Q: What is the target?

A: It is the energy transducer TonB from Allochromatium, possibly just one domain of it. The site spans two helices and the neighbouring loops. Every structure and binding change here comes from computer modelling, not measurement.

Q: The target sequence is: MTALQRAIARHQHYPAGARRHGQTGVATLAFVIESDGRLSQIRLAQSSGHASLDQAALQALARLGRFDPIPKSIGRSRWSLRIPIRFDLK

The starting antibody Fv, numbered sequentially along each chain, is: VH: QVQLQQSGPGLVKPSGTLSLTCAVSGAPIERYDYLSWVRQSPGRGLEWIGGIFPSGRAFYSPSLKSRVTMSVDQPKNQFSLHLTSVTAADTAVYYCARQGASGHYWGQGTLVTVSS VL: DIQLTQSPSSLSVSVGDRVTITCRASQAIDNNFAWYQQKPGKAPKLLLYAASLLDSGVPSRFSGSGSGTDFTLTISSLQPEDFATYYCQHNGKTPFFGGGTKVEIK

The predicted pose of the binder on its target:
Amino acid sequence: MTALQRAIARHQHYPAGARRHGQTGVATLAFVIESDGRLSQIRLAQSSGHASLDQAALQALARLGRFDPIPKSIGRSRWSLRIPIRFDLK
Amino acid sequence: QVQLQQSGPGLVKPSGTLSLTCAVSGAPIERYDYLSWVRQSPGRGLEWIGGIFPSGRAFYSPSLKSRVTMSVDQPKNQFSLHLTSVTAADTAVYYCARQGASGHYWGQGTLVTVSS
Amino acid sequence: DIQLTQSPSSLSVSVGDRVTITCRASQAIDNNFAWYQQKPGKAPKLLLYAASLLDSGVPSRFSGSGSGTDFTLTISSLQPEDFATYYCQHNGKTPFFGGGTKVEIK
């Protein structure tokens, strides 16, 4: 999942208000990679503690939109994942 | 700055093969990018043709699946469309597109006319 | 398959007008839904994704809303550069586009 986490991070934006107020945390997203690579059923599984950071995480994953699907040799057509999205100021 | 530049013949004879190439500049095609083709007929809307990942995993429109193939040449930073057995109904402007970690980009479009 | 019906097919409007374009899906769909702008001779340009999220660099006068079967694109105050054709799209297993809405000067 390192490649997926890097791809998500390239769409991640730190909300200016959250940065100004020193807000940090980890939002955990739940989603599905469909057989054609679409990212679906995107939802917040665990809040970072800050709504603006949670929304920024959800938007990053939605903006990515697609990722190479799991290999057919694994025997699953869909893959449910949970990914932590970290917001740090250091 | 990422740009997609299309090339290929603008005129194809009926029953021939339409072949187009999309060259990516400004950044490499990344391993997990989704590379796709869309066409637009005069007086009609946009139609998705298919998409491919650099892994070789390809997905095609059901209406075109029997006649279409796509490929990726990562070393050349290019991807291609081939559509066989063309008719006048395949006359359209063809666009390539790239979606991935670097953003969403479209080529300039290539008018392909199917005519004797 | 899902069909997308845009309305209206065309609009005659003036600079400064509020413009609303609708897109109706033939059955309920998720929010994997986009809006594109296209000018003559140019490729479509992504405006919104996930029904309501602006793509990078898109002016805030553009907004999107909707769920289920009904989706809308709104331009709060039309600018001269906004005269174009607008397309909706659902990014399902087979992506489908609406028929387009031409926004032209009155």

How do they meet?

A: In the model, the heavy chain reaches target R10, H11 and the loop from R66 to P69, while the light chain sits against target Q59, A62 and R63.

Q: Is the heavy-chain Y32L/Y34D/F53I candidate a stronger binder?

A: No, it is predicted to be weaker. The three aromatics in CDR-H1 and CDR-H2 cover target A3, G37 and R66 to P69. Without them the antibody docks differently: L32 has no stable partner, D34 pairs with target R20, and I53 lies against target H21. The rings probably help hold the original pose, so the starting design remains the parent sequence.

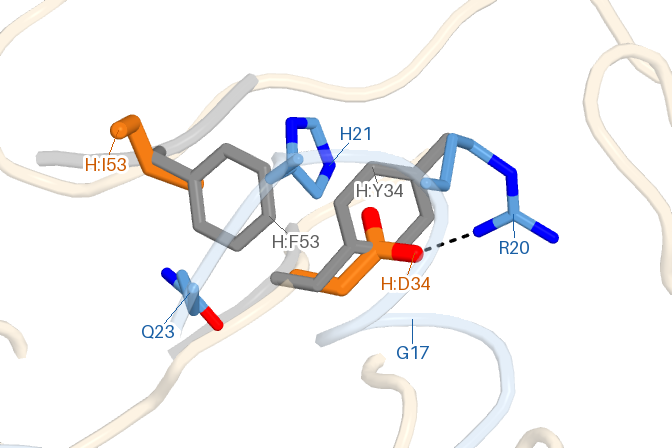
Heavy-chain F53I/Y34D near target G17, R20, H21 and Q23, with the old binder overlaid on the new pose, old side chains gray, new ones orange and target residues blue. In every panel, a dashed line is a polar contact in that particular model; the discussion ignores those that don't recur across predictions.

Q: Does heavy-chain Y34R with light-chain Y49F bind more tightly than the parent sequence?

A: No, modelled binding is weaker. R34 still lies against target R66, but now sets one positive charge beside another, a plausible cost. F49, in the framework, keeps the tyrosine's contacts with target A62 and R63 and adds Q59. Both swaps are dropped.

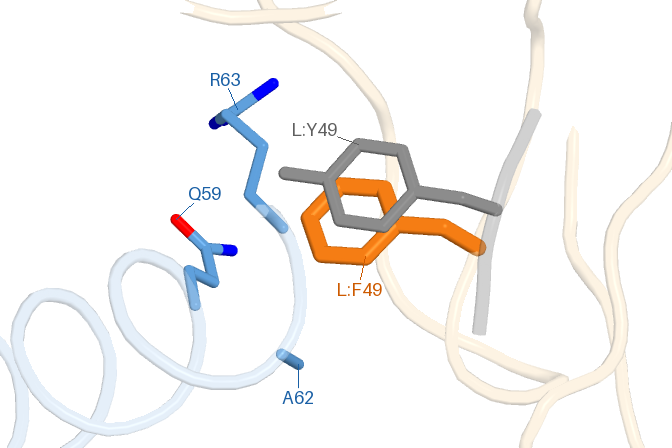
Light-chain Y49F beside target Q59, A62 and R63.

Q: What does light-chain N32H/P95T do to the strength of the complex?

A: It is predicted to strengthen it, and both swaps enter the parent sequence. In CDR-L1, N32 only grazes target R38 and L39, whereas H32 rests against R38 and hydrogen-bonds to the L39 backbone. Light-chain D30 gains a salt bridge to target R38, and light-chain G92 and K93 make backbone hydrogen bonds to target R66 and D36. T95 trades proline's faint touch on target R66 for no lasting contact, though it could influence the shape of CDR-L3.

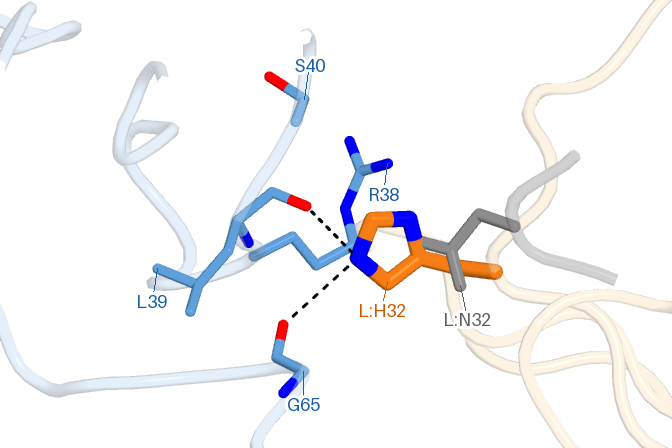
Light-chain N32H with target R38, L39, S40 and G65.

Q: Is complex formation favoured or disfavoured by heavy-chain S55L/F59L/G100L?

A: Disfavoured, by the prediction, so the parent sequence stays. Leucine cannot replace the hydrogen bond from S55 to target D68, and L59 only brushes target D36, where the phenylalanine sat closely. In CDR-H3, L100 leans on target H11 but loses the glycine's backbone hydrogen bond to it.

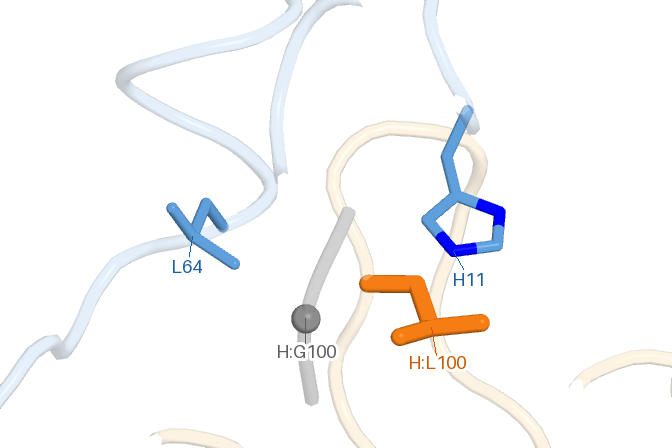
Heavy-chain G100L near target H11 and L64, with the old binder overlaid on the new pose.

Q: Any binding penalty from heavy-chain G100A with light-chain Y49K?

A: None is predicted, and no bonus either, so neither is kept. A100 also loses the hydrogen bond to target H11, suggesting that bond is dispensable. K49 gives up the tyrosine's contact with target A62 but still lies along R63 and hydrogen-bonds to its backbone, which may compensate.

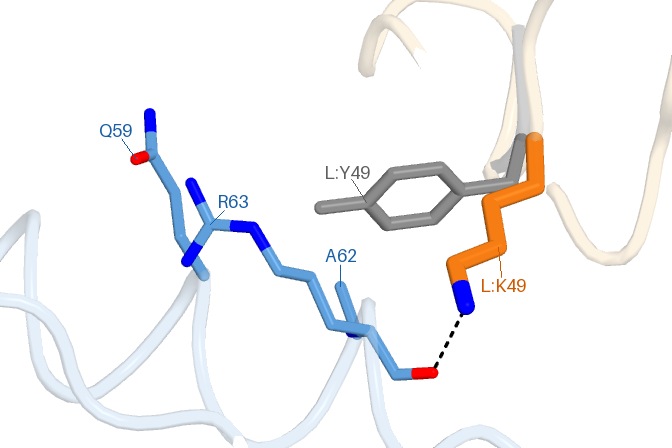
Light-chain Y49K beside target Q59, A62 and R63.

Q: What verdict would you give heavy-chain Y32L/Y34I?

A: Strongly unfavourable; predicted binding drops a long way, and the candidate is set aside. L32 keeps target F67 but loses A7, while I34 still meets target R66. The pose shifts, and the light chain loses contacts with target Q59, A62 and R66. Branched aliphatic side chains seem poor substitutes for this pair of broad rings.

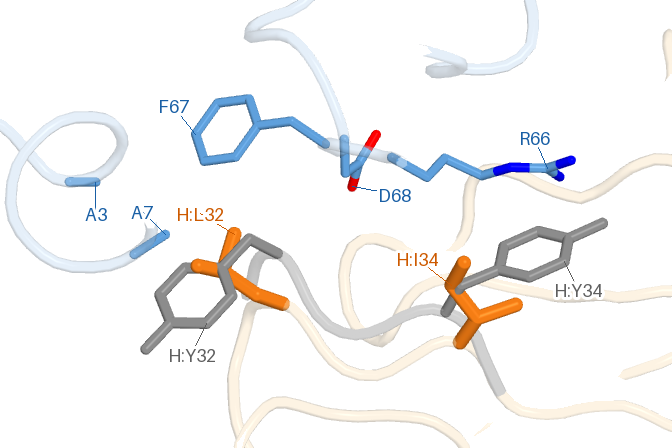
Heavy-chain Y32L/Y34I with target A3, A7, R66, F67 and D68.

Q: Is heavy-chain R31F/H104D with light-chain D30Y a stronger binder?

A: No, it is predicted to be far weaker, and is discarded. In the parent sequence, R31 skims target A3, D68 and I70, H104 has no consistent partner, and D30 pairs with target R38. Tyrosine cannot form that salt bridge, but the candidate has no reliable docking position, so its contacts cannot identify the cause.

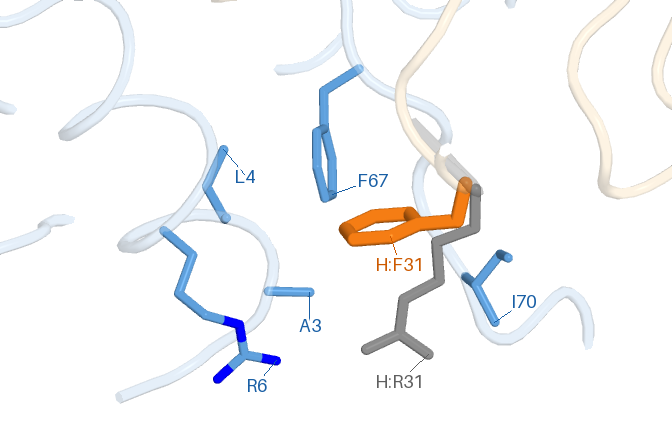
Heavy-chain R31F overlaid on the earlier design's pose, near target A3, L4, R6, F67 and I70.

Q: Does heavy-chain R31Y/F59M bind more tightly than the parent sequence?

A: No, computed binding is weaker, and neither swap stays. Y31 makes fuller contact than the arginine, against target A3 and F67. However, M59 hardly reaches target D36, and light-chain K93 loses its hold on that residue too. As with leucine, a flexible chain at heavy-chain 59 may cover this loop less well than a ring.

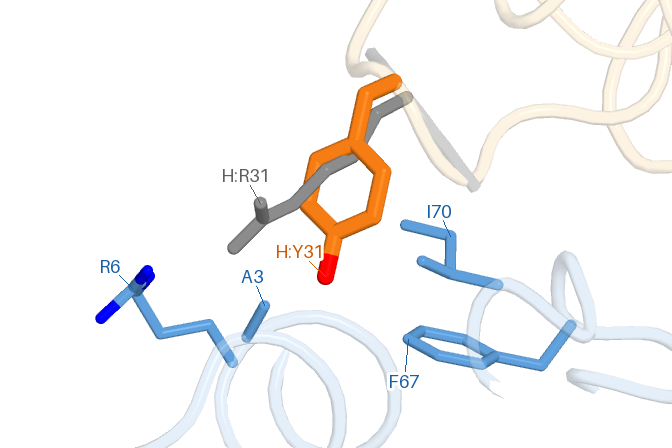
Heavy-chain R31Y near target A3, R6, F67 and I70.

Q: What does heavy-chain F53Y/F59Y/H104D do to the strength of the complex?

A: It strengthens the modelled complex, and this becomes the parent sequence. F53 offers only packing, against target R66, F67 and D68. Y53 lies against target D36 and D68 and adds hydrogen bonds to R66 and the D36 backbone, so a hydroxyl appears to suit this polar patch. Y59 keeps a ring on target D36, although light-chain K93 lets go of it. D104 comes just within reach of target R63, which the histidine does not steadily contact. No swap can be credited alone, but H104D is evidently tolerable here.

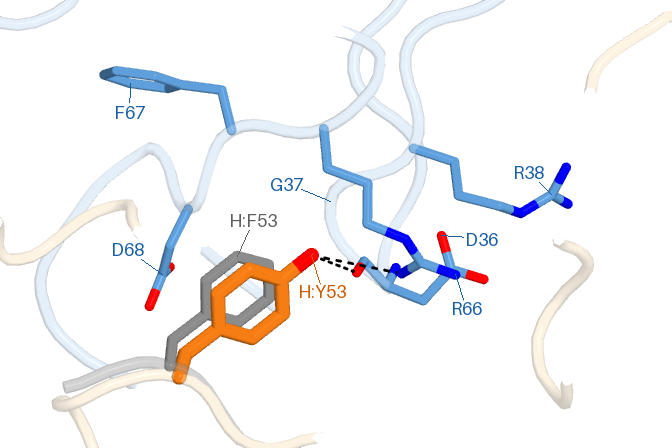
Heavy-chain F53Y among target D36, G37, R38, R66, F67 and D68.

Q: Is complex formation favoured or disfavoured by heavy-chain Y53F with light-chain D55Y/G92Q?

A: Heavily disfavoured in the prediction, with no trustworthy pose, so the parent sequence stands. The swaps remove the hydroxyl of Y53, the charge that pairs D55 with target R63, and the glycine whose backbone bonds to target R66. Earlier parent sequences dock with F53, so the light-chain swaps are likelier causes of the lost pose.

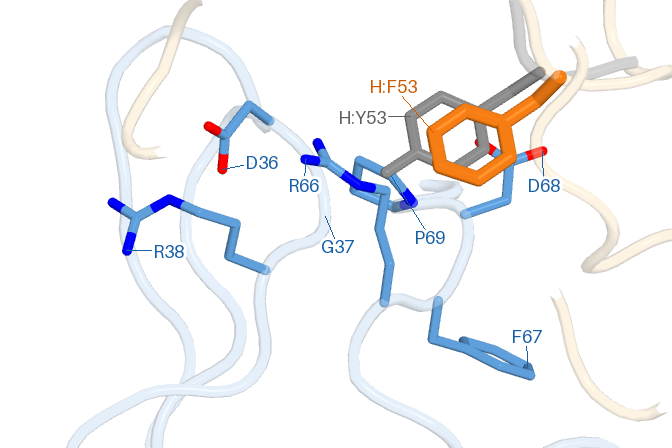
Heavy-chain Y53F with target D36 to R38 and R66 to P69.

Q: Any binding penalty from heavy-chain Y32F/D33S?

A: The model shows none, nor a bonus, and the swaps are not adopted. F32 stays against target A7 and F67 but loses A3 and the hydrogen bond to R10. S33 loses the aspartate's salt bridge to target R10. The ring at 32 apparently matters more than these polar links.

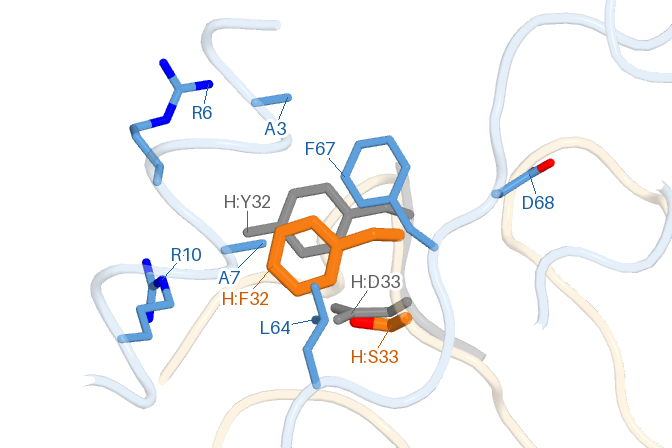
Heavy-chain Y32F/D33S with target A3, R6, A7, R10, L64, F67 and D68.

Q: What verdict would you give heavy-chain R31K/S55N?

A: Unfavourable; expected binding goes down, so both are dropped. In this parent sequence R31 hydrogen-bonds to the backbone of target D68, which K31 scarcely reaches. N55 preserves the serine's hydrogen bond to D68. Heavy-chain S102 also loses its bond to target R63. The lysine may be a poorer fit, but the contacts do not settle the cause.

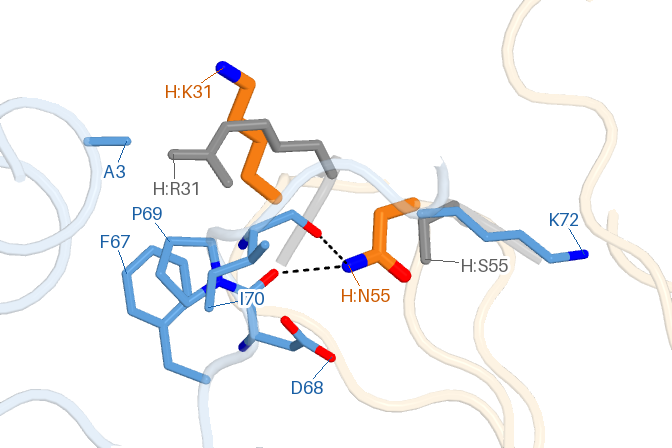
Heavy-chain R31K/S55N near target A3, F67 to I70, and K72.

Q: Is the heavy-chain Y32W/G103D candidate a stronger binder?

A: No, it is predicted to bind about as well, leaving the parent sequence unchanged. W32 covers target A3, A7 and F67 as tyrosine does, adding R6 but losing the bond to R10. Position 103 trades a faint contact with target R63 for one with H11. CDR-H3 gains contacts with target R63 while light-chain D55 loses its salt bridge there, so the changes may cancel.

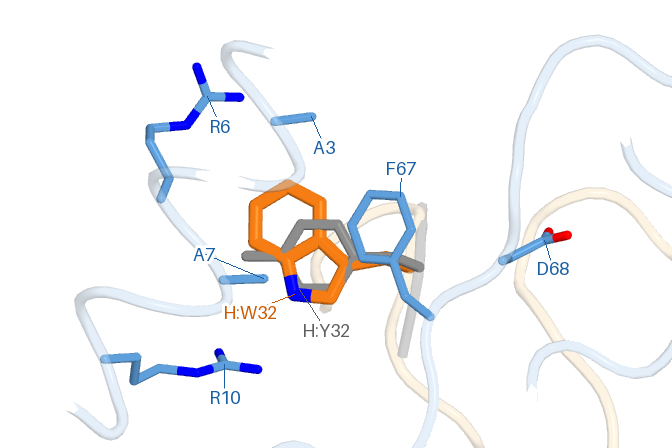
Heavy-chain Y32W with target A3, R6, A7, R10, F67 and D68.

Q: Does heavy-chain A101G with light-chain D55E bind more tightly than the parent sequence?

A: Yes, it is predicted to bind more tightly, and both swaps are carried forward. The backbone of A101 bonds to target R63, whereas G101 bonds to the backbone of target L64, perhaps because glycine lets CDR-H3 settle closer. In CDR-L2, E55 keeps the salt bridge to target R63 with a longer reach. Either swap could be responsible. Heavy-chain R31 loses its bond to target D68, so that link seems optional.

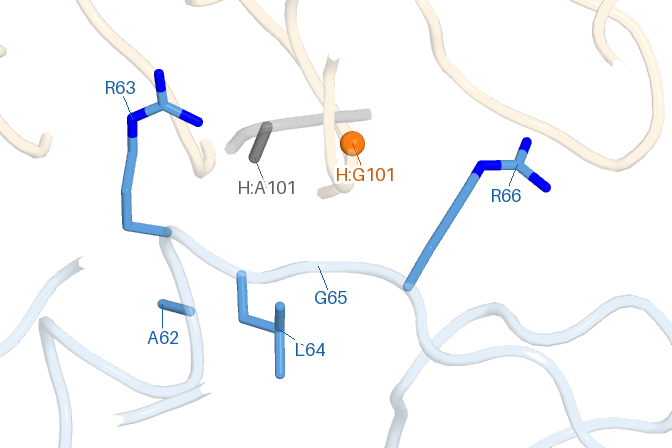
Heavy-chain A101G beside target A62, R63, L64, G65 and R66.

Q: What does heavy-chain Y32I/Y53H with light-chain H32D do to the strength of the complex?

A: It weakens the predicted complex greatly, and is not kept. Three rings are replaced: Y32 on target A3, A7 and F67, Y53 on target D36 and D68, and H32 on target R38, G65 and L39. Aspartate might seem a match for R38, but it lacks histidine's flat surface. No dependable pose emerges, so the swaps' effects cannot be separated.

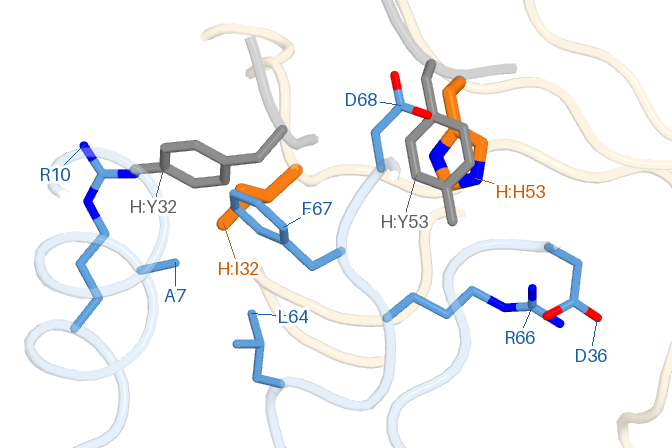
Heavy-chain Y32I/Y53H with target A7, R10, D36, L64 and R66 to D68.

Q: Is complex formation favoured or disfavoured by heavy-chain Y59K with light-chain Y49I?

A: Disfavoured, according to the model, so the parent sequence stays. Despite its complementary charge, K59 makes only glancing contact with target D36, where tyrosine packs. I49 keeps target R63 but loses A62. The salt bridges from heavy-chain D33 to target R10 and light-chain E55 to target R63 also disappear, which may add to the cost.

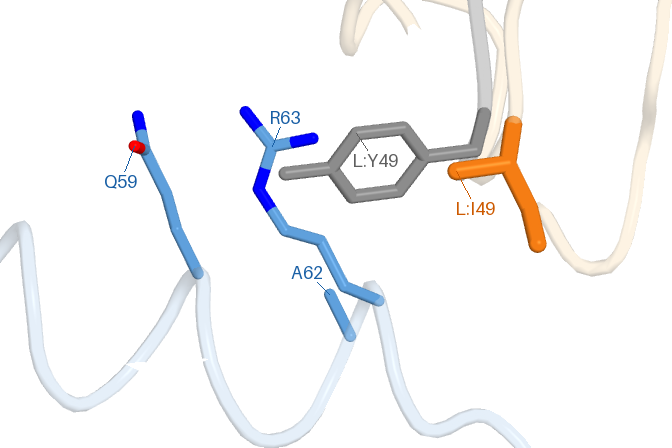
Light-chain Y49I beside target Q59, A62 and R63.

Q: Which design is best overall?

A: The one carrying heavy-chain F53Y/F59Y/A101G/H104D and light-chain N32H/D55E/P95T. It has a confidently modelled interface and is predicted to bind far better than the start.

Its sequence is: VH: QVQLQQSGPGLVKPSGTLSLTCAVSGAPIERYDYLSWVRQSPGRGLEWIGGIYPSGRAYYSPSLKSRVTMSVDQPKNQFSLHLTSVTAADTAVYYCARQGGSGDYWGQGTLVTVSS VL: DIQLTQSPSSLSVSVGDRVTITCRASQAIDNHFAWYQQKPGKAPKLLLYAASLLESGVPSRFSGSGSGTDFTLTISSLQPEDFATYYCQHNGKTTFFGGGTKVEIK

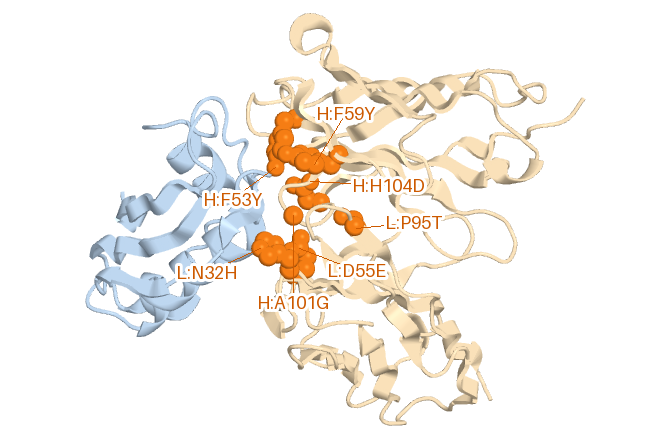
The whole final complex, with the target pale blue, the binder pale orange and side chains that differ from the start as orange spheres.

Q: What does this target want from a binder?

A: The predictions favour aromatic rings backed by well-placed polar groups, though every candidate combines swaps, so single-position lessons are inferences. On the heavy chain, they favour tyrosine, phenylalanine or tryptophan at 32 against target A7 and F67, Y34 against R66, Y53 by D36 and D68, and a ring at 59 on D36. Heavy-chain S55 bonds to target D68, and G101 meets the backbone of target L64.

On the light chain, they favour H32 against target R38 and L39, Y49 over A62 and R63, and G92 by R66, with acidic residues at 30 and 55 facing target R38 and R63.

They argue against replacing the heavy-chain rings with aliphatic or charged side chains, especially a positive charge beside target R66, and against trading those light-chain acids for aromatics.